Designing a minibinder against ribosomal protein bS6

The target is small ribosomal subunit protein bS6.

Target sequence: MAFYDSIFILRQDISEADVHKIAGKFIDIATNLGATLIKKEYWRVRQLAYIVKKNKKGHYVYLGLSASSDVIKELERNYKIDENVIMFSNIKVDKIDDAPTPMMQAPSDIGSFGEAAEV

Starting binder: GKIVKEKAKILLDLDGPIIFKGPPGPKPIIEHFLNRQKEKIKEFDEKQVKEIAKTLKKILLNFNPEAKIEVSYTIISKKKVLFNIKVEREEN

A model of the two together, with the target as the first chain:
């Protein structure tokens, strides 16, 4: 059992309601195999660097999971076969805090207003 | 296809904000990962920086698996590392 940041990006042309339904599907796959969902965050629609599977934007979803490596492998398999998932990244981590990540920090959705790297 | 060359720079400062100059797609994932590194690392050593560079490359490859990606770094101090990233990809 270890902690994982599981982040996936969904195609831009689905509704927010469908984002939550699809996230629920992946959560169920993981939890039915023994994982625990610690945190779920919707990081909203954000721009991609280039067109990814004909998408200029995508819905970023974060799942903080406690899971075995075998569960993560099965989750990855399910991400790969789902036509709505355009990208995913699973990163093993030491802990998952209950507190919201900085990606959730937005006053009434304004804070995510096309945040680009500042230099 | 045409060959495209892109650059990114990341300042990872344990005592300051992460500064990311690069493509917007990977940014949320990279910043989340780097913030976690800031929470657990008190002072950089070469082994830790090397592993961070490997993870940065992996995240970038998820966005373009066929890209050629070079991640180099300069350890500026015990508290600061500069990552330089070169991405070479074919435009479709």
């Amino acid at each position: 059992m270890a902690f994982y940041d599981s982040i996936f990006i969904l195609r831009q042309d689905i509704s927010e309601a469908d984002v939550h339904k699809i996230a629920g599907k992946f959560i169920d796959i993981a939890t039915n195999l023994g994982a625990t969902l610690i945190k779920k965050e919707y990081w909203r629609v954000r721009q991609l660097a280039y067109i990814v599977k004909k998408n200029k934007k995508g819905h970023y979803v974060y799942l903080g999971l406690s899971a075995s490596s075998d569960v993560i492998k099965e989750l990855e398999r399910n991400y790969k076969i789902d036509e709505n998932v355009i990208m995913f990244s699973n990163i093993k981590v030491d802990k998952i805090d209950d507190a919201p990540t900085p990606m959730m920090q937005a006053p009434s959705d304004i804070g995510s207003f096309g945040e680009a790297a500042e230099v | 296809g045409k060959i495209v060359k892109e650059k990114a720079k990341i300042l990872l400062d344990l005592d300051g904000p992460i500064i990311f100059k690069g493509p917007p797609g990977p940014k949320p994932i990279i910043e989340h990962f780097l913030n976690r590194q800031k929470e657990k690392i008190k002072e950089f050593d070469e082994k830790q920086v090397k592993e961070i560079a490997k993870t940065l490359k992996k995240i970038l490859l998820n966005f373009n698996p066929e890209a050629k990606i070079e991640v180099s770094y300069t350890i500026i101090s015990k508290k600061k590392v500069l990552f330089n990233i070169k991405v070479e990809r074919e435009e479709n």

All structures and binding effects described here are computed predictions, and none is a laboratory measurement.

What happens when the binder takes G25Y and P28Y? The backbone of loop residue G25 hydrogen-bonds to target Y60, while P28, in helix 1, rests against target W43, R46, Y60 and M103.

Result: Predicted stability is about the same, so the starting design stays. The binder shifts, with Y25 meeting target A49 and Y50, and Y28 trading target W43 for D109. New contacts may offset lost ones.

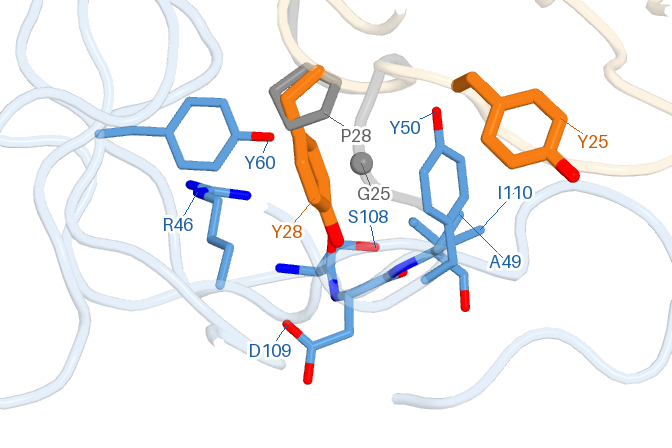
P28Y and G25Y near target R46, A49, Y50 and Y60, with old side chains gray, new ones orange and target residues blue. Each close-up shows one of several predicted models, with close polar atoms joined by dashes; some don't hold up in repeat predictions, and the text doesn't count them.

How does the pair K7D and N62I fare? K7, in strand 1, has no lasting target contact. N62, in helix 2, touches target M87 and hydrogen-bonds to the backbone of target F88.

Result: The pair is predicted to be roughly neutral and is dropped. Isoleucine's side chain cannot make the hydrogen bond, but its contact with target S89 may compensate.

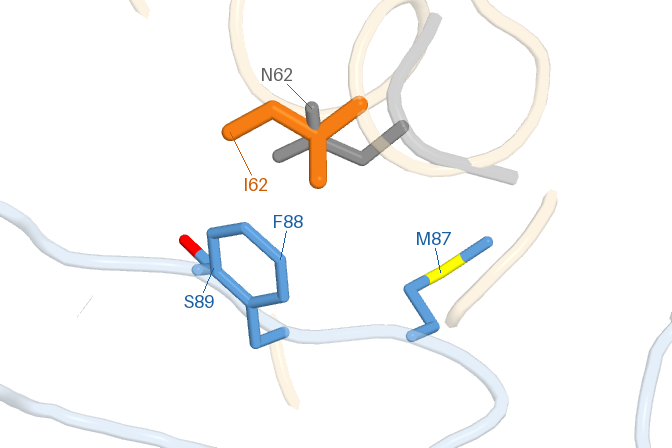
N62I beside target M87, F88 and S89.

What about H32V and R36M, both in helix 1? H32 hydrogen-bonds to target D5 and touches target W43, Y62 and T101. R36 forms a salt bridge with that aspartate, touches target V93 and hydrogen-bonds to the target's K95 backbone.

Result: This variant is predicted to destabilize the complex, and the binder cannot be placed reliably. Losing both polar partners of target D5 is a plausible cause.

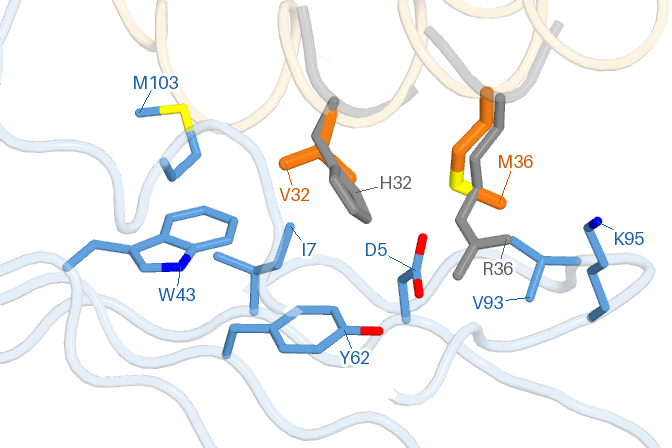
H32V and R36M among target D5, W43, Y62, V93 and K95.

What do F20K and N62F do? F20, in strand 2, makes no consistent contact, while N62 bonds to the target's F88 backbone.

Result: They are predicted to destabilize the complex. No dependable bound arrangement emerges, so contacts cannot show which substitution is responsible.

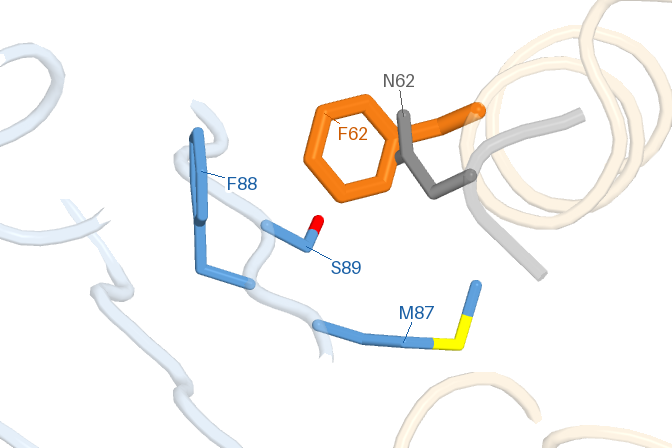
N62F beside target M87, F88 and S89.

How does helix 1 respond to K27R and P28W? K27 has no regular partner, and P28 lies against target W43, R46, Y60 and M103.

Result: Modelled stability hardly changes, and neither substitution is kept. R27 finds no partner, and W28 loses target W43. Nearby gains on target M87 and M103 may balance this and other losses.

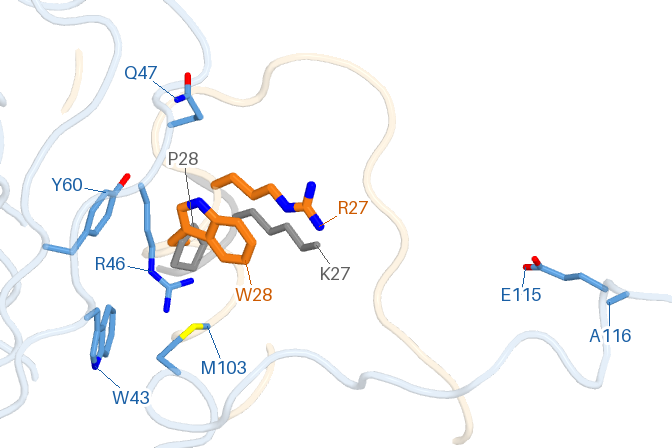
P28W and K27R near target W43, R46, Y60 and M103.

What follows from P24Q and R36W? Loop residue P24 touches target Q47 and A49, and R36 holds target D5 and the target's K95 backbone.

Result: The prediction is a destabilized complex with no reliable binder position. Tryptophan cannot form arginine's salt bridge, which may matter, although P24Q could also contribute.

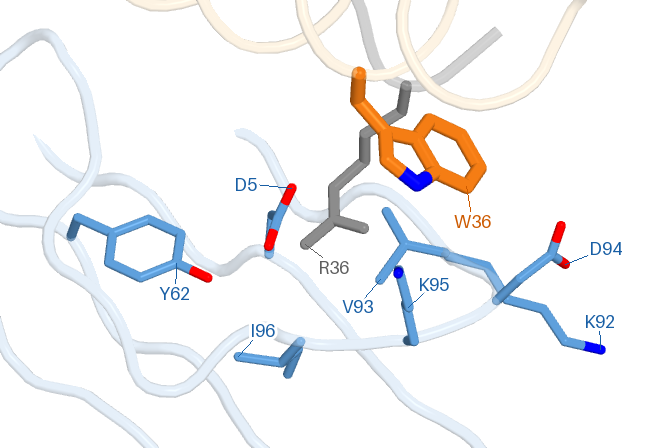
R36W near target D5, V93, D94 and K95.

What is the effect of K21V and F63V? K21, in strand 2, has no persistent contact, whereas F63, in helix 2, meets target I9 and M87.

Result: The complex is predicted to be about as stable as before, so the starting design remains. V63 keeps target M87 and exchanges target I9 for Y50, perhaps an even trade in this setting.

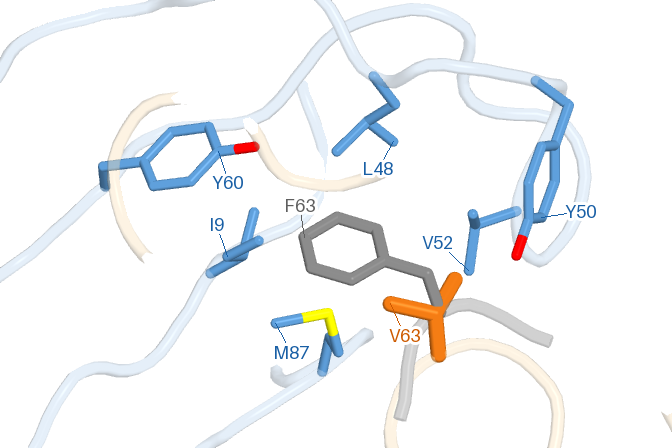
F63V near target I9, Y50 and M87.

What if G25M accompanies N62I? G25 and N62 hydrogen-bond to target Y60 and F88, respectively.

Result: Predicted stability is essentially unchanged, and the variant is set aside. The binder moves, M25 grazes target A49, and I62 meets target S89. Neither hydrogen bond seems essential to the starting design.

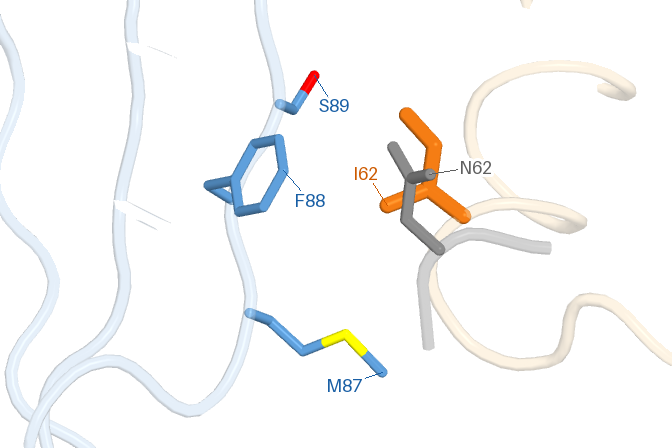
N62I with target M87, F88 and S89.

How do K21L and P28F compare with the starting design? K21 has no settled partner, and P28 occupies the patch around target W43 and Y60.

Result: They are predicted neither to stabilize nor to destabilize the complex appreciably, and are dropped. L21 stays unengaged. Like tyrosine and tryptophan, F28 retains target R46, Y60 and M103 but loses W43, suggesting that a bigger ring offers little here.

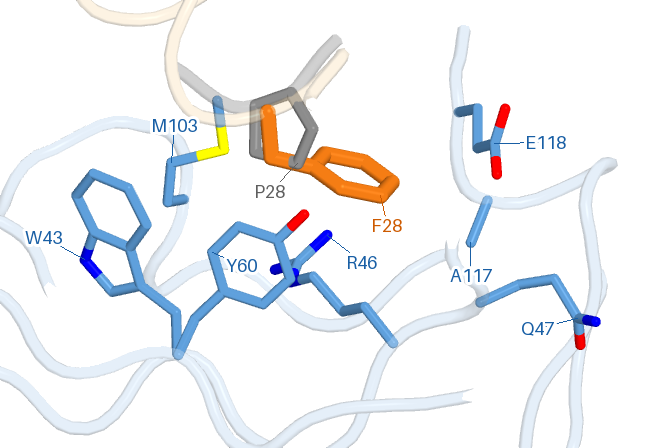
P28F near target W43, R46, Y60 and M103.

What comes of N35R and F44P? N35, in helix 1, only brushes target P102, and loop residue F44 has no lasting target contact.

Result: This pair is predicted to stabilize the complex greatly, and the variant becomes the best design so far. R35 now rests against target P102. Binder P26 and I29 gain target M87, and binder E31 gains target M103. Meanwhile P24, G25 and F63 lose their links to target A49, Y60 and I9, respectively. Arginine's longer reach may help, and proline may stiffen its loop, but neither is tested alone. The surrounding changes also occur in neutral variants, so they do not explain the gain by themselves.

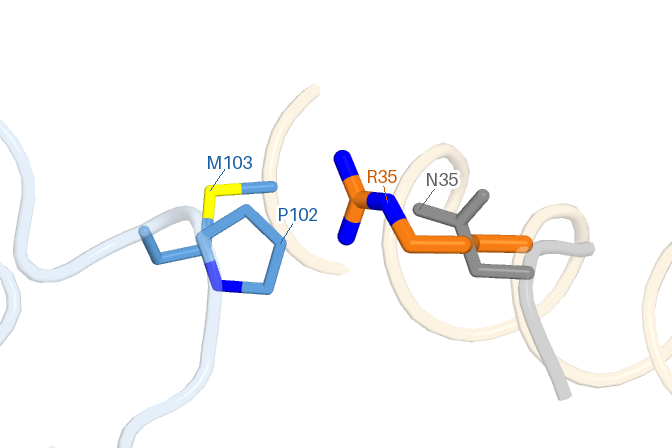
N35R beside target P102 and M103.

With R35 and P44 carried forward, what do N62G and F63V do? N62 still bonds to target F88, and F63 now sits among target L48, A49, Y50, V52 and M87.

Result: They are predicted to destabilize the complex strongly. The binder shifts, G62 scarcely reaches target M87 and F88, and V63 keeps only target Y50 and M87. Valine, tolerated earlier, probably underfills the site F63 now occupies, and glycine may loosen the helix.

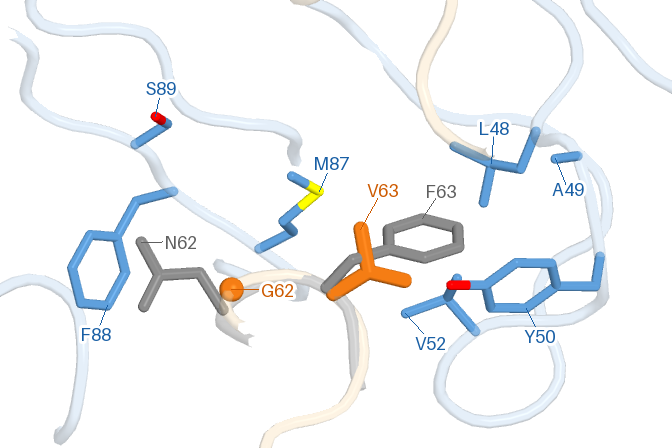
F63V and N62G near target L48, Y50, V52, M87 and F88.

What about F63H with N64V? F63 lies between target M87 and the target loop bearing Y50, a residue that the binder's loop residue N64 also touches.

Result: A large destabilization is predicted. V64 keeps target Y50, but H63 loses target L48, A49 and V52. A smaller, more polar ring likely suits this hydrophobic site poorly.

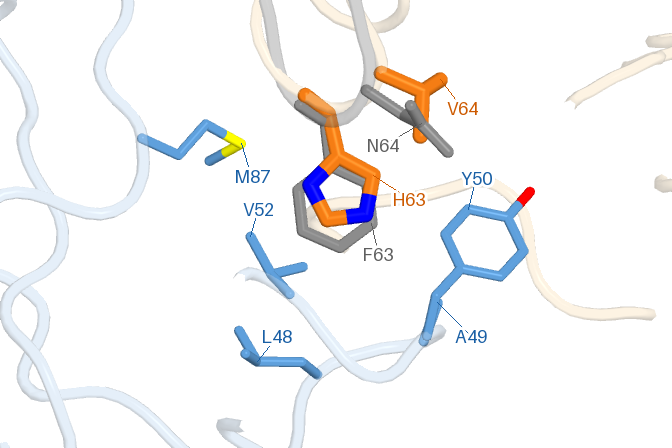
F63H and N64V near target L48, Y50, V52 and M87.

How do P23F and R89I fare? Loop residue P23 touches target A49, and R89, in strand 4, lies against target Y50.

Result: The variant is predicted to destabilize the complex markedly. Both positions keep their partners, but N62 loses its bond to target F88 and F63 loses target A49, so the harm may be indirect.

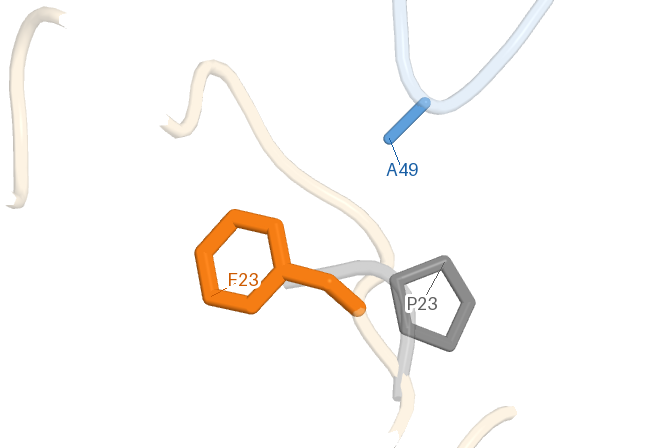
P23F beside target A49.

What happens with P28F and F63L? P28 touches target W43, R46, Y60 and M103, while F63 spans target M87 and the target's Y50 loop.

Result: Together they are predicted to destabilize the complex severely. The binder shifts, F28 loses target W43, and L63 retains only target V52 and M87. Hydrophobic character alone may be insufficient at position 63, though P28F could share the blame.

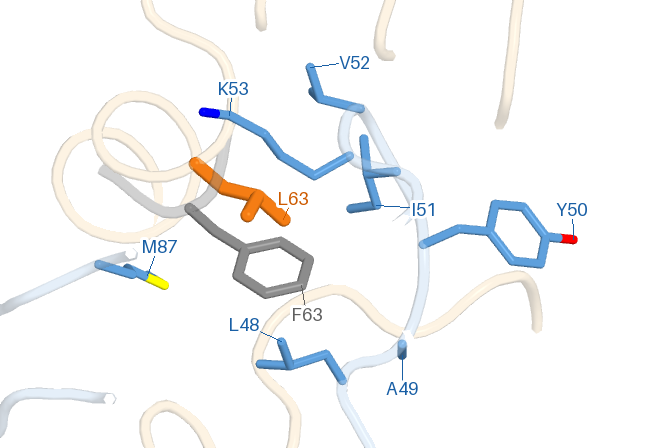
F63L among target L48, A49, Y50, V52 and M87.

What do F33I and R35F do to helix 1? F33 touches target I91, and R35 touches target P102.

Result: The model predicts a strongly destabilized complex. Both contacts survive, and H32 gains packing against target D5, but R36 loses its own. N62 also loses its bond to target F88, and F63 leaves target A49. The new shapes may disturb how the helices sit.

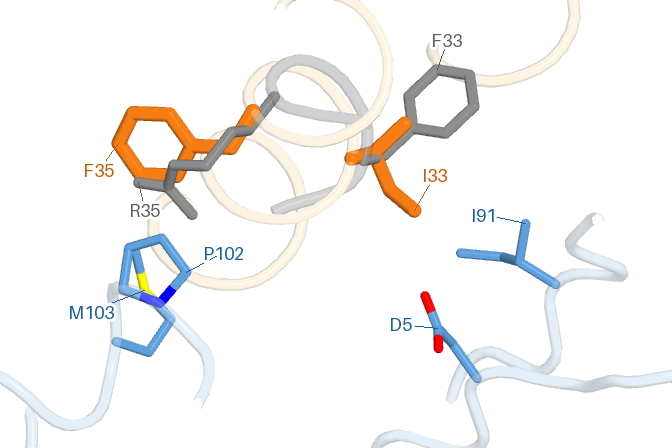
R35F and F33I near target D5, I91 and P102.

What about K27Q and I29L in the same helix? K27 now skims target Y60, and I29 nestles among target I7, I9, Y60 and M87.

Result: Little change in stability is predicted, and the best design so far stays. Q27 remains marginal, and L29 keeps target I7 and M87. Binder P26 picks up target Y60, possibly compensating for leucine's different shape.

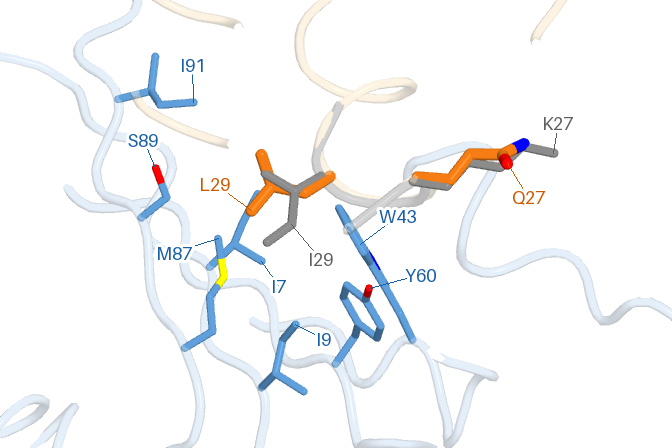
I29L and K27Q near target I7, I9, Y60 and M87.

What is the effect of K21E and P23S? K21 still lacks a regular partner, and P23 leans on target A49.

Result: The pair is predicted to stabilize the complex, and both substitutions are carried forward. E21 has no lasting contact and S23 only grazes target A49, so their contacts do not explain the gain. Altered charge or loop flexibility might contribute.

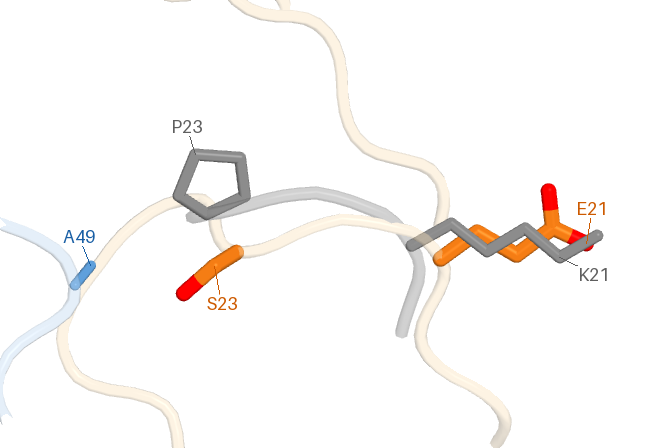
K21E and P23S with target A49.

How do H32L and N62I fare in this background? H32 hydrogen-bonds to target D5 and touches target W43 and Y62. N62 touches target M87 and now hydrogen-bonds to both target F88 and S89.

Result: They are predicted to destabilize the complex greatly. L32 touches target D5, W43, Y62 and T101, and I62 keeps target M87, but neither side chain can hydrogen-bond. Earlier neutral variants containing N62I cast suspicion on H32L, although N62 may matter more now that it also bonds to target S89.

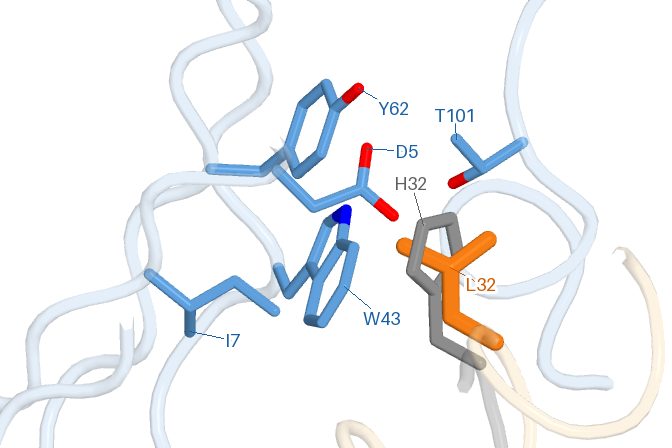
H32L among target D5, W43, Y62 and T101.

The best design overall carries K21E, P23S, N35R and F44P, which together are predicted to stabilize the complex greatly relative to the start.

Final binder: GKIVKEKAKILLDLDGPIIFEGSPGPKPIIEHFLRRQKEKIKEPDEKQVKEIAKTLKKILLNFNPEAKIEVSYTIISKKKVLFNIKVEREEN

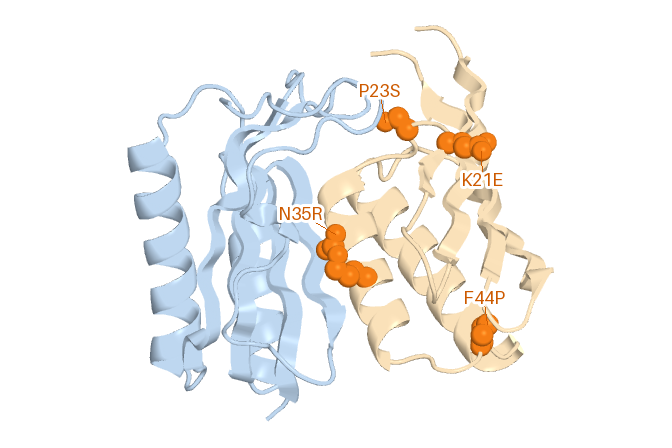
The final complex, with the target pale blue, the binder pale orange and side chains that differ from the start as orange spheres.

Against bS6, the predictions favor a binder whose first helix combines close packing with polar anchors. P28 fits against target W43 and Y60, and aromatic replacements show no advantage. Position 29 suits an aliphatic side chain facing target I7 and M87. H32 and R36 supply a hydrogen bond and a salt bridge to target D5, while K40 pairs with target D94. F33 and R35 are favored against target I91 and P102, respectively.

In helix 2, the predictions favor a hydrogen-bonding N62 beside target F88 and S89, and a large, nonpolar aromatic F63 between target M87 and the target's Y50 loop. E21, S23 and P44 belong to the favored combination despite having little or no target contact. Because substitutions come in pairs, individual roles remain inferences, but the predictions argue against making positions 32 or 36 hydrophobic, shrinking F63 once it is seated against the target loop, or introducing the pairs P23F with R89I and F33I with R35F.